Target: the ACT domain-containing protein from Oligoflexus (possibly one domain of it): MLYHAEILARDEEGVMERILRVFRHRGYSTRTLRATCDQEQNLIHIEIEGDSERPLSQLSLQIEKLCEVIEVTVGSLPAVLPKFESRGLNQVMRRPVYASSSRG

Starting minibinder: PASLRGNEVVLFHPEENPSDDDILEITLAIDIILKDFPAKEVTVNFGAGKGPFVDLGDLAEELRRRIRRRLRERLRRRRQ

In silico complex, binder last:
């Protein structure tokens, strides 16, 4: 089942790591992660799209337990996810983990 | 500078279920990019396999250096 999660959290050291570990350890695979931050308000906004056979309510409950998390929204997605922005928004790179920024 | 037009960065990881060590590396990269570079958004595609490589020249090398340094420091603390 395809899902989307939107998470707003305080930008404390390691918060993204703790969030992603919940997804991994609870059996929610990730396909795309988008992150933005607001340094003035010390907030980070995370959007995750992925696939799992597990209940989405359990995902939201587990993420809400993190003390830095302010708000979580989780929902199922229609089976039309080839529209992921990551496939058509910026250049795709071959190296694992991290890549160059888009130069336009 | 070459990064003025690139306020969005795309990263790739070959697995949809990254290990805990990969998660640490990925999240350090995102943090550095959003805070130390003029990027406003980072996207990570998991399980994408091979794709075109985008070369940022000196910026990409500096980014890699910072990520590796932070990763070594974090891993050292966790093991000690």
């Amino acid at each position: 089942m395809l899902y989307h999660a939107e998470i707003l959290a305080r930008d404390e050291e390691g918060v993204m790591e703790r969030i992603l570990r919940v997804f991994r350890h609870r059996g929610y695979s990730t396909r795309t992660l988008r992150a933005t931050c607001d340094q003035e308000q010390n907030l980070i906004h995370i959007e995750i799209e992925g696939d799992s056979e597990r209940p989405l309510s359990q995902l939201s409950l587990q993420i809400e337990k993190l003390c830095e998390v302010i708000e979580v929204t989780v929902g199922s997605l229609p089976a039309v996810l080839p529209k992921f922005e990551s496939r058509g928004l910026n250049q795709v790179m071959r190296r694992p983990v991290y890549a160059s920024s888009s130069r336009g | 500078p070459a990064s003025l037009r690139g306020n969005e960065v795309v990263l790739f990881h070959p697995e949809e279920n990254p290990s805990d060590d990969d998660i640490l590396e990925i999240t350090l990269a995102i943090d550095i990019i959003l805070k130390d570079f003029p990027a406003k958004e980072v996207t990570v595609n998991f399980g994408a396999g091979k794709g075109p490589f985008v070369d940022l020249g000196d910026l990409a090398e500096e980014l890699r250096r910072r990520i590796r340094r932070r990763l070594r420091e974090r891993l050292r603390r966790r093991r000690q």

All structures here were modeled, and every effect on binding is a computed estimate that has not been tested in the lab.

## Variant 1: K35L and R64H

The binder's Lys35, in its first helix, formed a salt bridge with target Asp11, while Arg64, in its second helix, had no lasting contact with the target. The pair of changes was predicted to diminish binding, so the starting design remained the current lead.

Leu35 only grazed target Gln39, and His64 stayed off the interface. The binder also shifted, and its Leu34 lost contact with target Thr36. Leucine cannot pair with a carboxylate, which made the missing salt bridge the likelier cause.

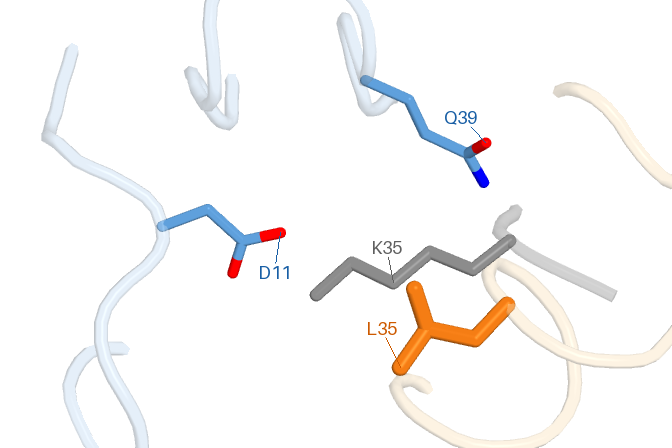
K35L with target Asp11 and Gln39; in the close-ups, the old side chain is gray, the new one orange and the target's residues blue. Throughout, dashed lines are the polar contacts of just the one model drawn; the text follows the consensus of the predictions, so the two can differ.

## Variant 2: K40Q and P52F

Both changes fell in binder loops, where Lys40 brushed target Ala35 and Thr36 and Pro52 did not engage the target. Predicted binding was essentially unchanged, and neither change was kept.

Although the binder moved, Gln40 made the same faint contacts and Phe52 found no partner. Neither side chain seemed to matter much to the interface.

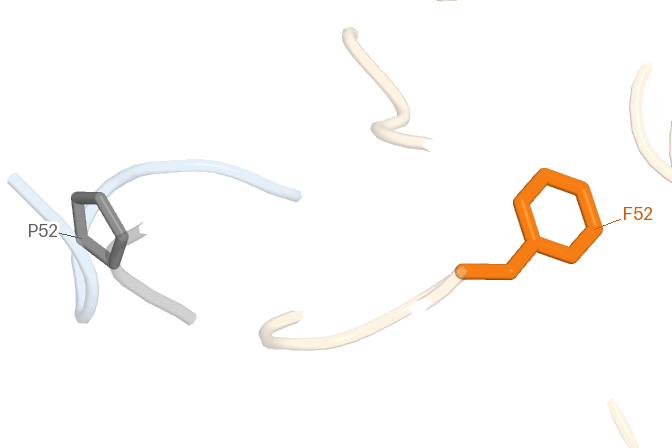
P52F, with the old binder laid onto the new pose and no target residue near enough to draw.

## Variant 3: E25D and V42Y

Glu25, in the binder's first helix, had no regular target partner. Val42, in its second strand, was hydrogen-bonded backbone to backbone with target Ala35. This variant was predicted to diminish binding sharply and was dropped.

The complex could not be modeled with confidence, so no new contacts could be read. Valine favors strands, and a much bulkier tyrosine may have disrupted the pairing with the target. Aspartate, a poorer helix former than glutamate, could also have contributed.

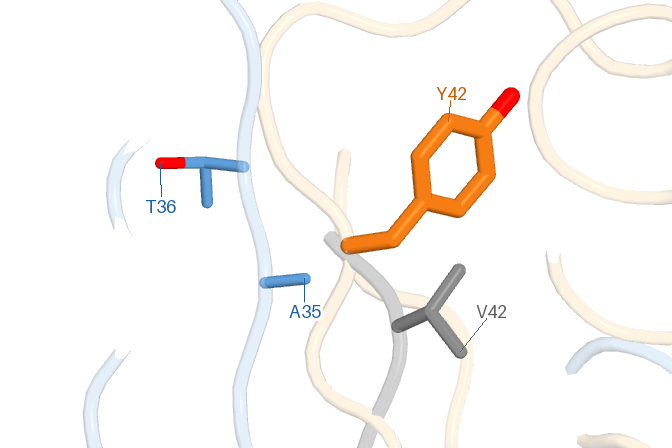
V42Y with target Ala35 and Thr36, the variant laid onto the earlier design's pose.

## Variant 4: D36E and V54S

The binder's Asp36, in the first helix, made no persistent target contact, and its loop residue Val54 just reached target Met93. Together the changes were predicted to boost binding, and this variant became the current lead.

The binder settled into a different position, but neither Glu36 nor Ser54 held on to the target. The contacts did not explain the gain.

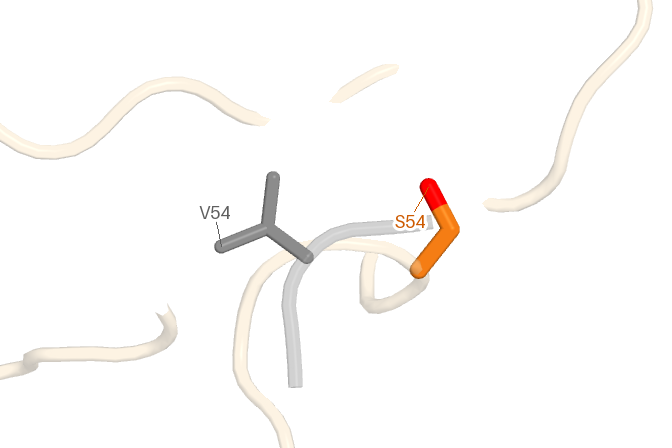
V54S, with the old binder laid onto the new pose and no target residue close enough to show.

## Variant 5: D31E, A48S and L63V

Asp31, in the binder's first helix, sat near the like charge of target Asp11. Ala48, in a loop, and Leu63, in the second helix, were off the interface. A boost in binding was predicted, and all three changes passed into the current lead.

Glu31 rested against target Met16, and the close approach to Asp11 was gone. Ser48 and Val63 engaged nothing on the target, while binder Leu34 lost a backbone hydrogen bond to target Gln39. The longer glutamate plausibly carried its charge clear of Asp11, though its share of the gain was not isolated.

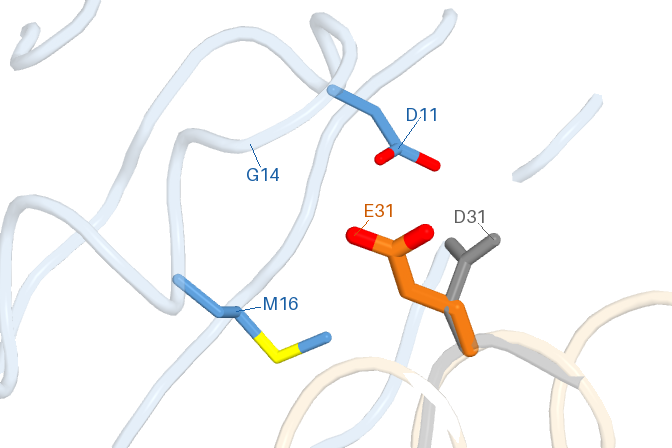
D31E with target Asp11, Gly14 and Met16.

## Variant 6: V42I and R74L

Binder Val42 paired through its backbone with target Ala35, and Arg74, in the second helix, formed a salt bridge with target Glu17. The changes were predicted to diminish binding and were not carried forward.

Ile42 preserved the strand pairing, whereas Leu74 merely skimmed target Glu13. Losing the positive charge opposite Glu17 was the more probable cause.

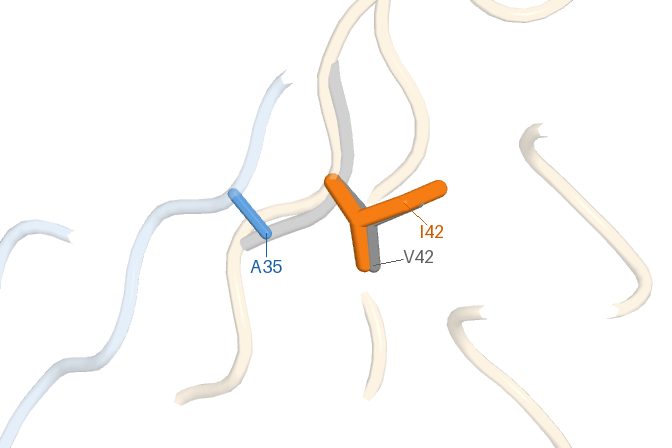
V42I with target Ala35.

## Variant 7: P18N and R74D

The backbone of Pro18, in a binder loop, accepted a hydrogen bond from target Arg24, and binder Arg74 was paired with target Glu17. Here the prediction was for diminished binding, and the current lead stood.

Asn18 kept the backbone bond, but Asp74 had no target partner and the binder was displaced. An acid could not replace arginine opposite Glu17, again suggesting that this salt bridge mattered. Removing proline may also have loosened the loop.

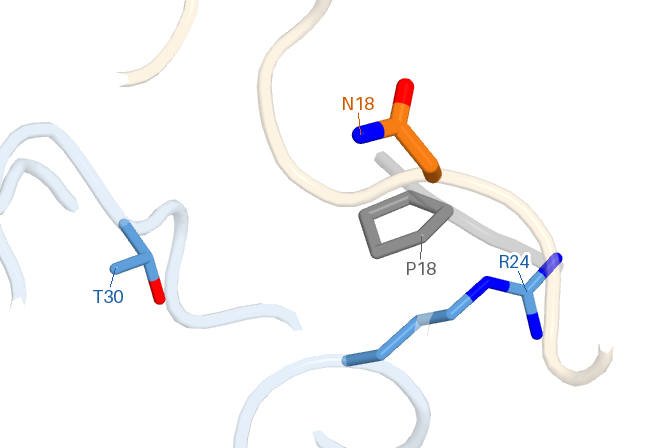
P18N with target Arg24 and Thr30.

## Variant 8: N17I and R66M

The binder's loop residue Asn17 lightly touched target Ser29, and Arg66, in the second helix, had no stable contact. These changes left predicted binding about where it was and were set aside.

Ile17 brushed target Arg24 and Ser29, and Met66 remained off the interface. Such glancing contact apparently gave a hydrophobic side chain little to bury.

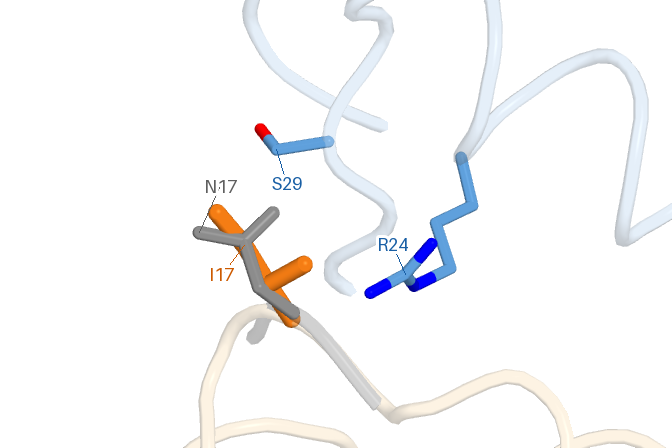
N17I with target Arg24 and Ser29.

## Variant 9: P18H and R77E

Binder Pro18 made its backbone bond to target Arg24. In the current lead, Arg77 of the second helix formed a salt bridge with target Glu13. The combination was predicted to diminish binding and was discarded.

His18 retained the backbone bond, Glu77 lost touch with the target, and the binder shifted. Reversing a charge near the acidic Glu13 was a plausible cost, but it could not be separated from the loss of proline.

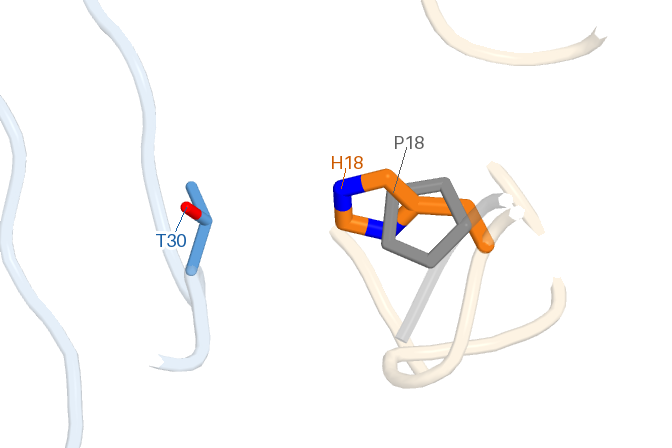
P18H with target Thr30, the old binder laid onto the new pose.

## Variant 10: N17D, I30H and F46W

On the binder, Asn17 grazed target Ser29 and Ile30, in the first helix, lay against target Met16. Phe46, in the second strand, nestled against target Thr30 and Arg31 and paired with the Arg31 backbone. The three changes were predicted to diminish binding greatly, and none was kept.

Asp17 just reached target Arg24, and His30 contacted target Met16, Leu33, Arg34 and Ala35. Trp46 held on to Arg31 but lost Thr30, while binder Lys35 gained contact with target Cys37. Broader contact did not mean a better fit: a polar histidine among nonpolar side chains, an oversized tryptophan, or both may have been responsible.

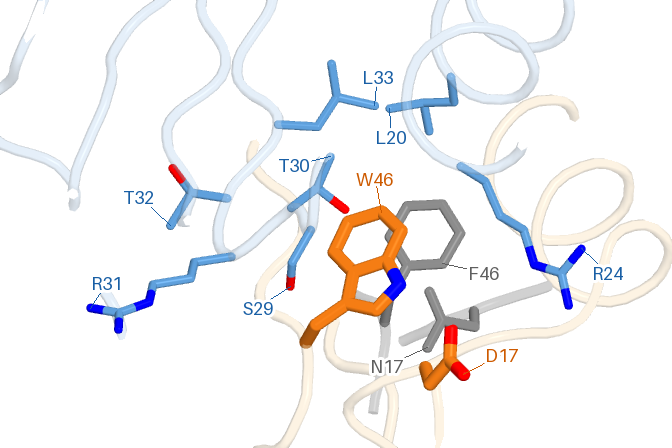
F46W and N17D with target Leu20, Arg24 and Ser29 through Leu33.

## Variant 11: F46Y and R77K

Binder Phe46 leaned on target Thr30 and Arg31, with a backbone bond to the latter, and binder Arg77 paired with target Glu13. No appreciable change in binding was predicted, so the current lead stayed.

Tyr46 reproduced the contacts of phenylalanine, suggesting that a similar ring sufficed. Lys77 kept a positive charge but lost the salt bridge, which therefore looked dispensable.

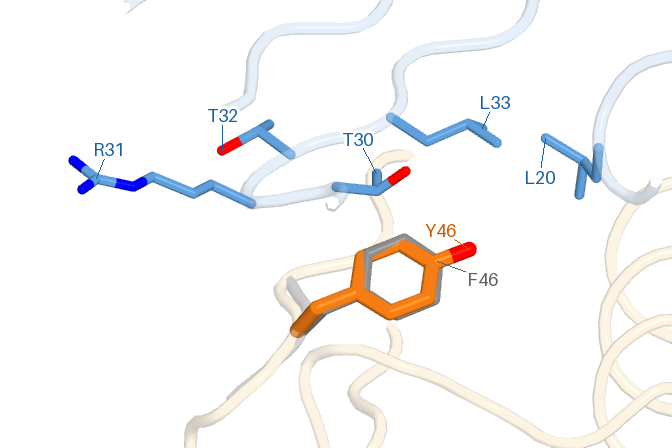
F46Y with target Leu20 and Thr30 through Leu33.

## Variant 12: E31M and R74F

The binder's Glu31 lay against target Met16, and its Arg74 bridged to target Glu17. Replacing both was predicted to diminish binding, and the variant was dropped.

Met31 contacted target Ile44 instead, and binder Leu34 regained its backbone bond to target Gln39. Phe74 found no partner. As with leucine and aspartate at position 74, the Glu17 salt bridge was gone, making it the common suspect, although Arg74 was never changed alone.

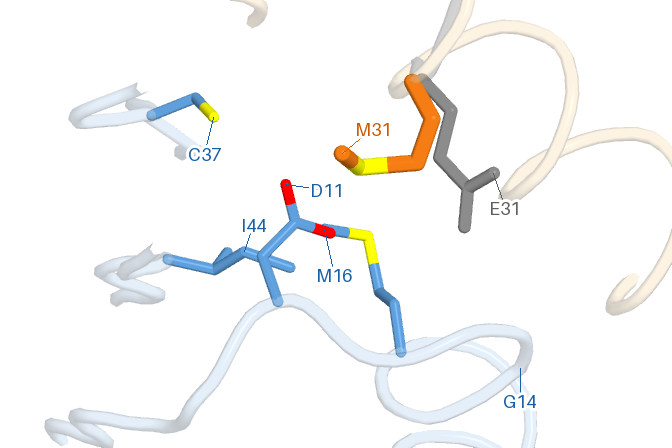
E31M with target Asp11, Gly14, Met16, Cys37 and Ile44.

## Variant 13: K40Q and F46S

Binder Lys40 made slight contact with target Thr36, while Phe46 supplied both packing against target Thr30 and Arg31 and a backbone bond to Arg31. This pair was predicted to diminish binding severely and was not adopted.

The binder moved, and neither Gln40 nor Ser46 kept a target contact. Since K40Q had been tolerated in variant 2, F46S was the likely cause. Without the ring to seat it, this end of the strand apparently lost its backbone pairing too.

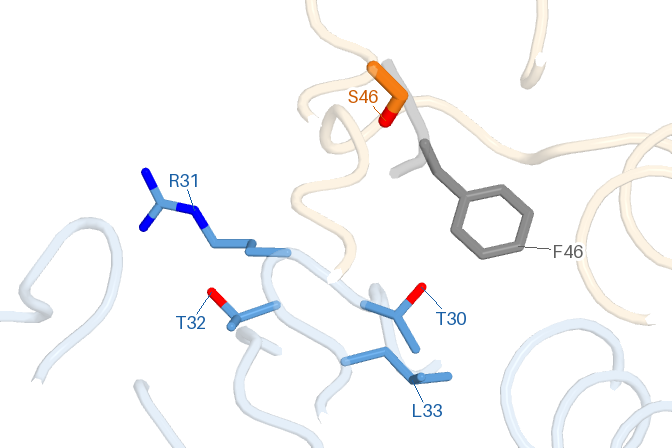
F46S with target Thr30 through Leu33.

## Variant 14: T27L and R77K

Thr27, in the binder's first helix, sat against target Met16, Glu17 and Leu20, and binder Arg77 bridged to target Glu13. Binding was predicted to stay much the same, and the current lead was retained.

Leu27 touched the same residues, and Lys77 only brushed Glu13. As the binder shifted, its Ile30 gained contact with target Leu33, but its Ile23 came away from target Glu17, Leu20 and Arg21. The larger leucine seemed to trade packing in one place for packing in another.

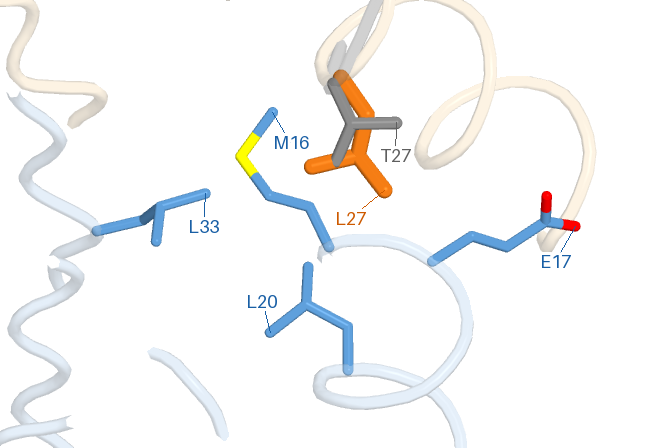
T27L with target Met16, Glu17, Leu20 and Leu33, the old binder laid onto the new pose.

## Variant 15: E16N and G49E

Both positions lay in binder loops. Glu16 formed a salt bridge with target Arg31, and Gly49 did not engage the target. The changes were predicted to boost binding, making this variant the current lead.

Asn16 gave up the salt bridge but hydrogen-bonded with target Thr30, both backbone to backbone and through side chains. Glu49 stayed off the interface, and binder Phe46 gained contact with target Leu33. The short amide may have secured the loop better than an exposed ion pair did, though an indirect effect of G49E could not be excluded.

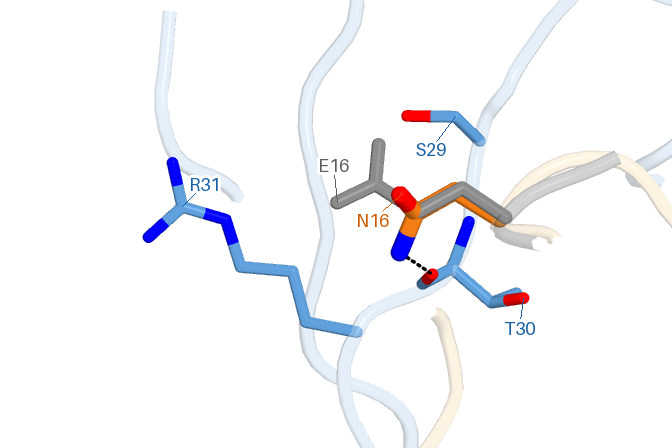
E16N with target Ser29, Thr30 and Arg31.

## Variant 16: K40M and E41A

Binder Lys40 skimmed target Thr36. Glu41, in the second strand, formed a salt bridge with target Arg34 and rested on Thr36. The prediction was for strongly diminished binding, and the changes were not kept.

Met40 grazed target Ala35 and Thr36, and Ala41 made only faint contact with those residues and Arg34. Binder Glu8 took over the salt bridge to Arg34, Glu31 bonded to the backbone of target Gly14, and Pro38 met target Gln39, but Asn16 lost its bonds to target Thr30. Given that position 40 had tolerated glutamine, removing Glu41 was the likelier cause, and the new contacts evidently did not compensate.

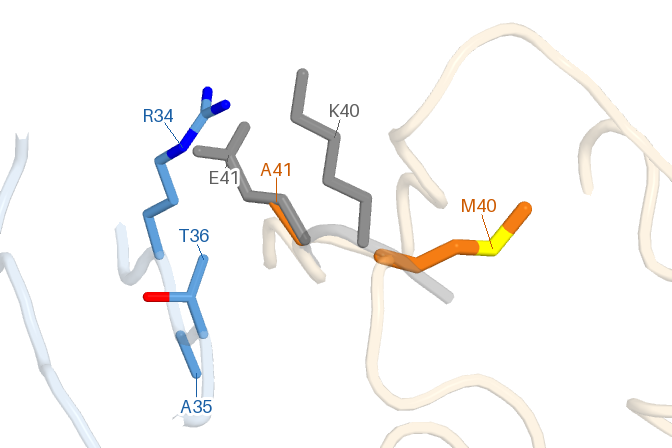
E41A and K40M with target Arg34, Ala35 and Thr36.

## The final design

Variant 15 was the best design overall: PASLRGNEVVLFHPENNPSDDDILEITLAIEIILKEFPAKEVTVNFGSEKGPFSDLGDLAEEVRRRIRRRLRERLRRRRQ

It carried E16N, D31E, D36E, A48S, G49E, V54S and L63V. Its interface was modeled with confidence, and it was predicted to bind far better than the starting design.

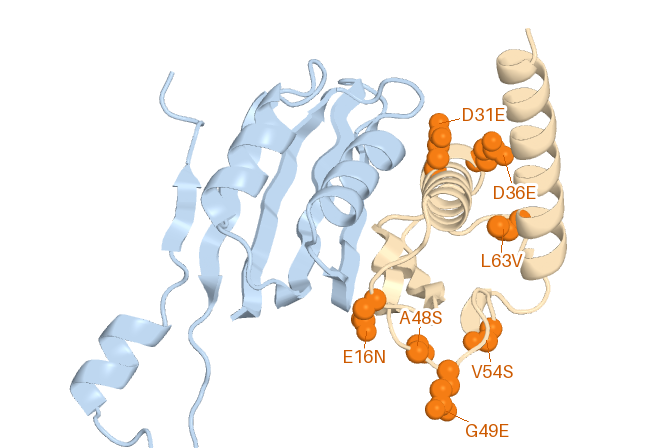
The whole final complex, with the target pale blue, the binder pale orange and side chains that differ from the start as orange spheres.

## What the target wants

The predictions favored a binder strand paired with the target's strand, with binder Val42, Val44 and Phe46 bonded to the backbones of target Ala35, Leu33 and Arg31. Position 46 suited phenylalanine or tyrosine, position 42 a compact branched residue, and position 41 a glutamate facing target Arg34. Nearby, binder Asn16 appeared well matched to target Thr30.

The binder's first helix supplied the packing, with Ile23, Leu24, Thr27 and Ile30 covering target Met16, Glu17 and Leu20, and Leu34 lying over target Ala35 through Cys37. Complementary charges surrounded it: binder Arg74 with target Glu17, Lys35 with target Asp11, and Asp20, which was never varied, with target Arg21 and Arg24.

The predictions disfavored variants that removed the charge at binder positions 35, 41 or 74, reversed it at 77, or replaced Pro18. Tyrosine at 42, histidine at 30 and serine or tryptophan at 46 appeared in the poorest variants, and glutamate looked preferable to aspartate at 31, near target Asp11. Because changes always came in groups, each of these preferences remained an inference.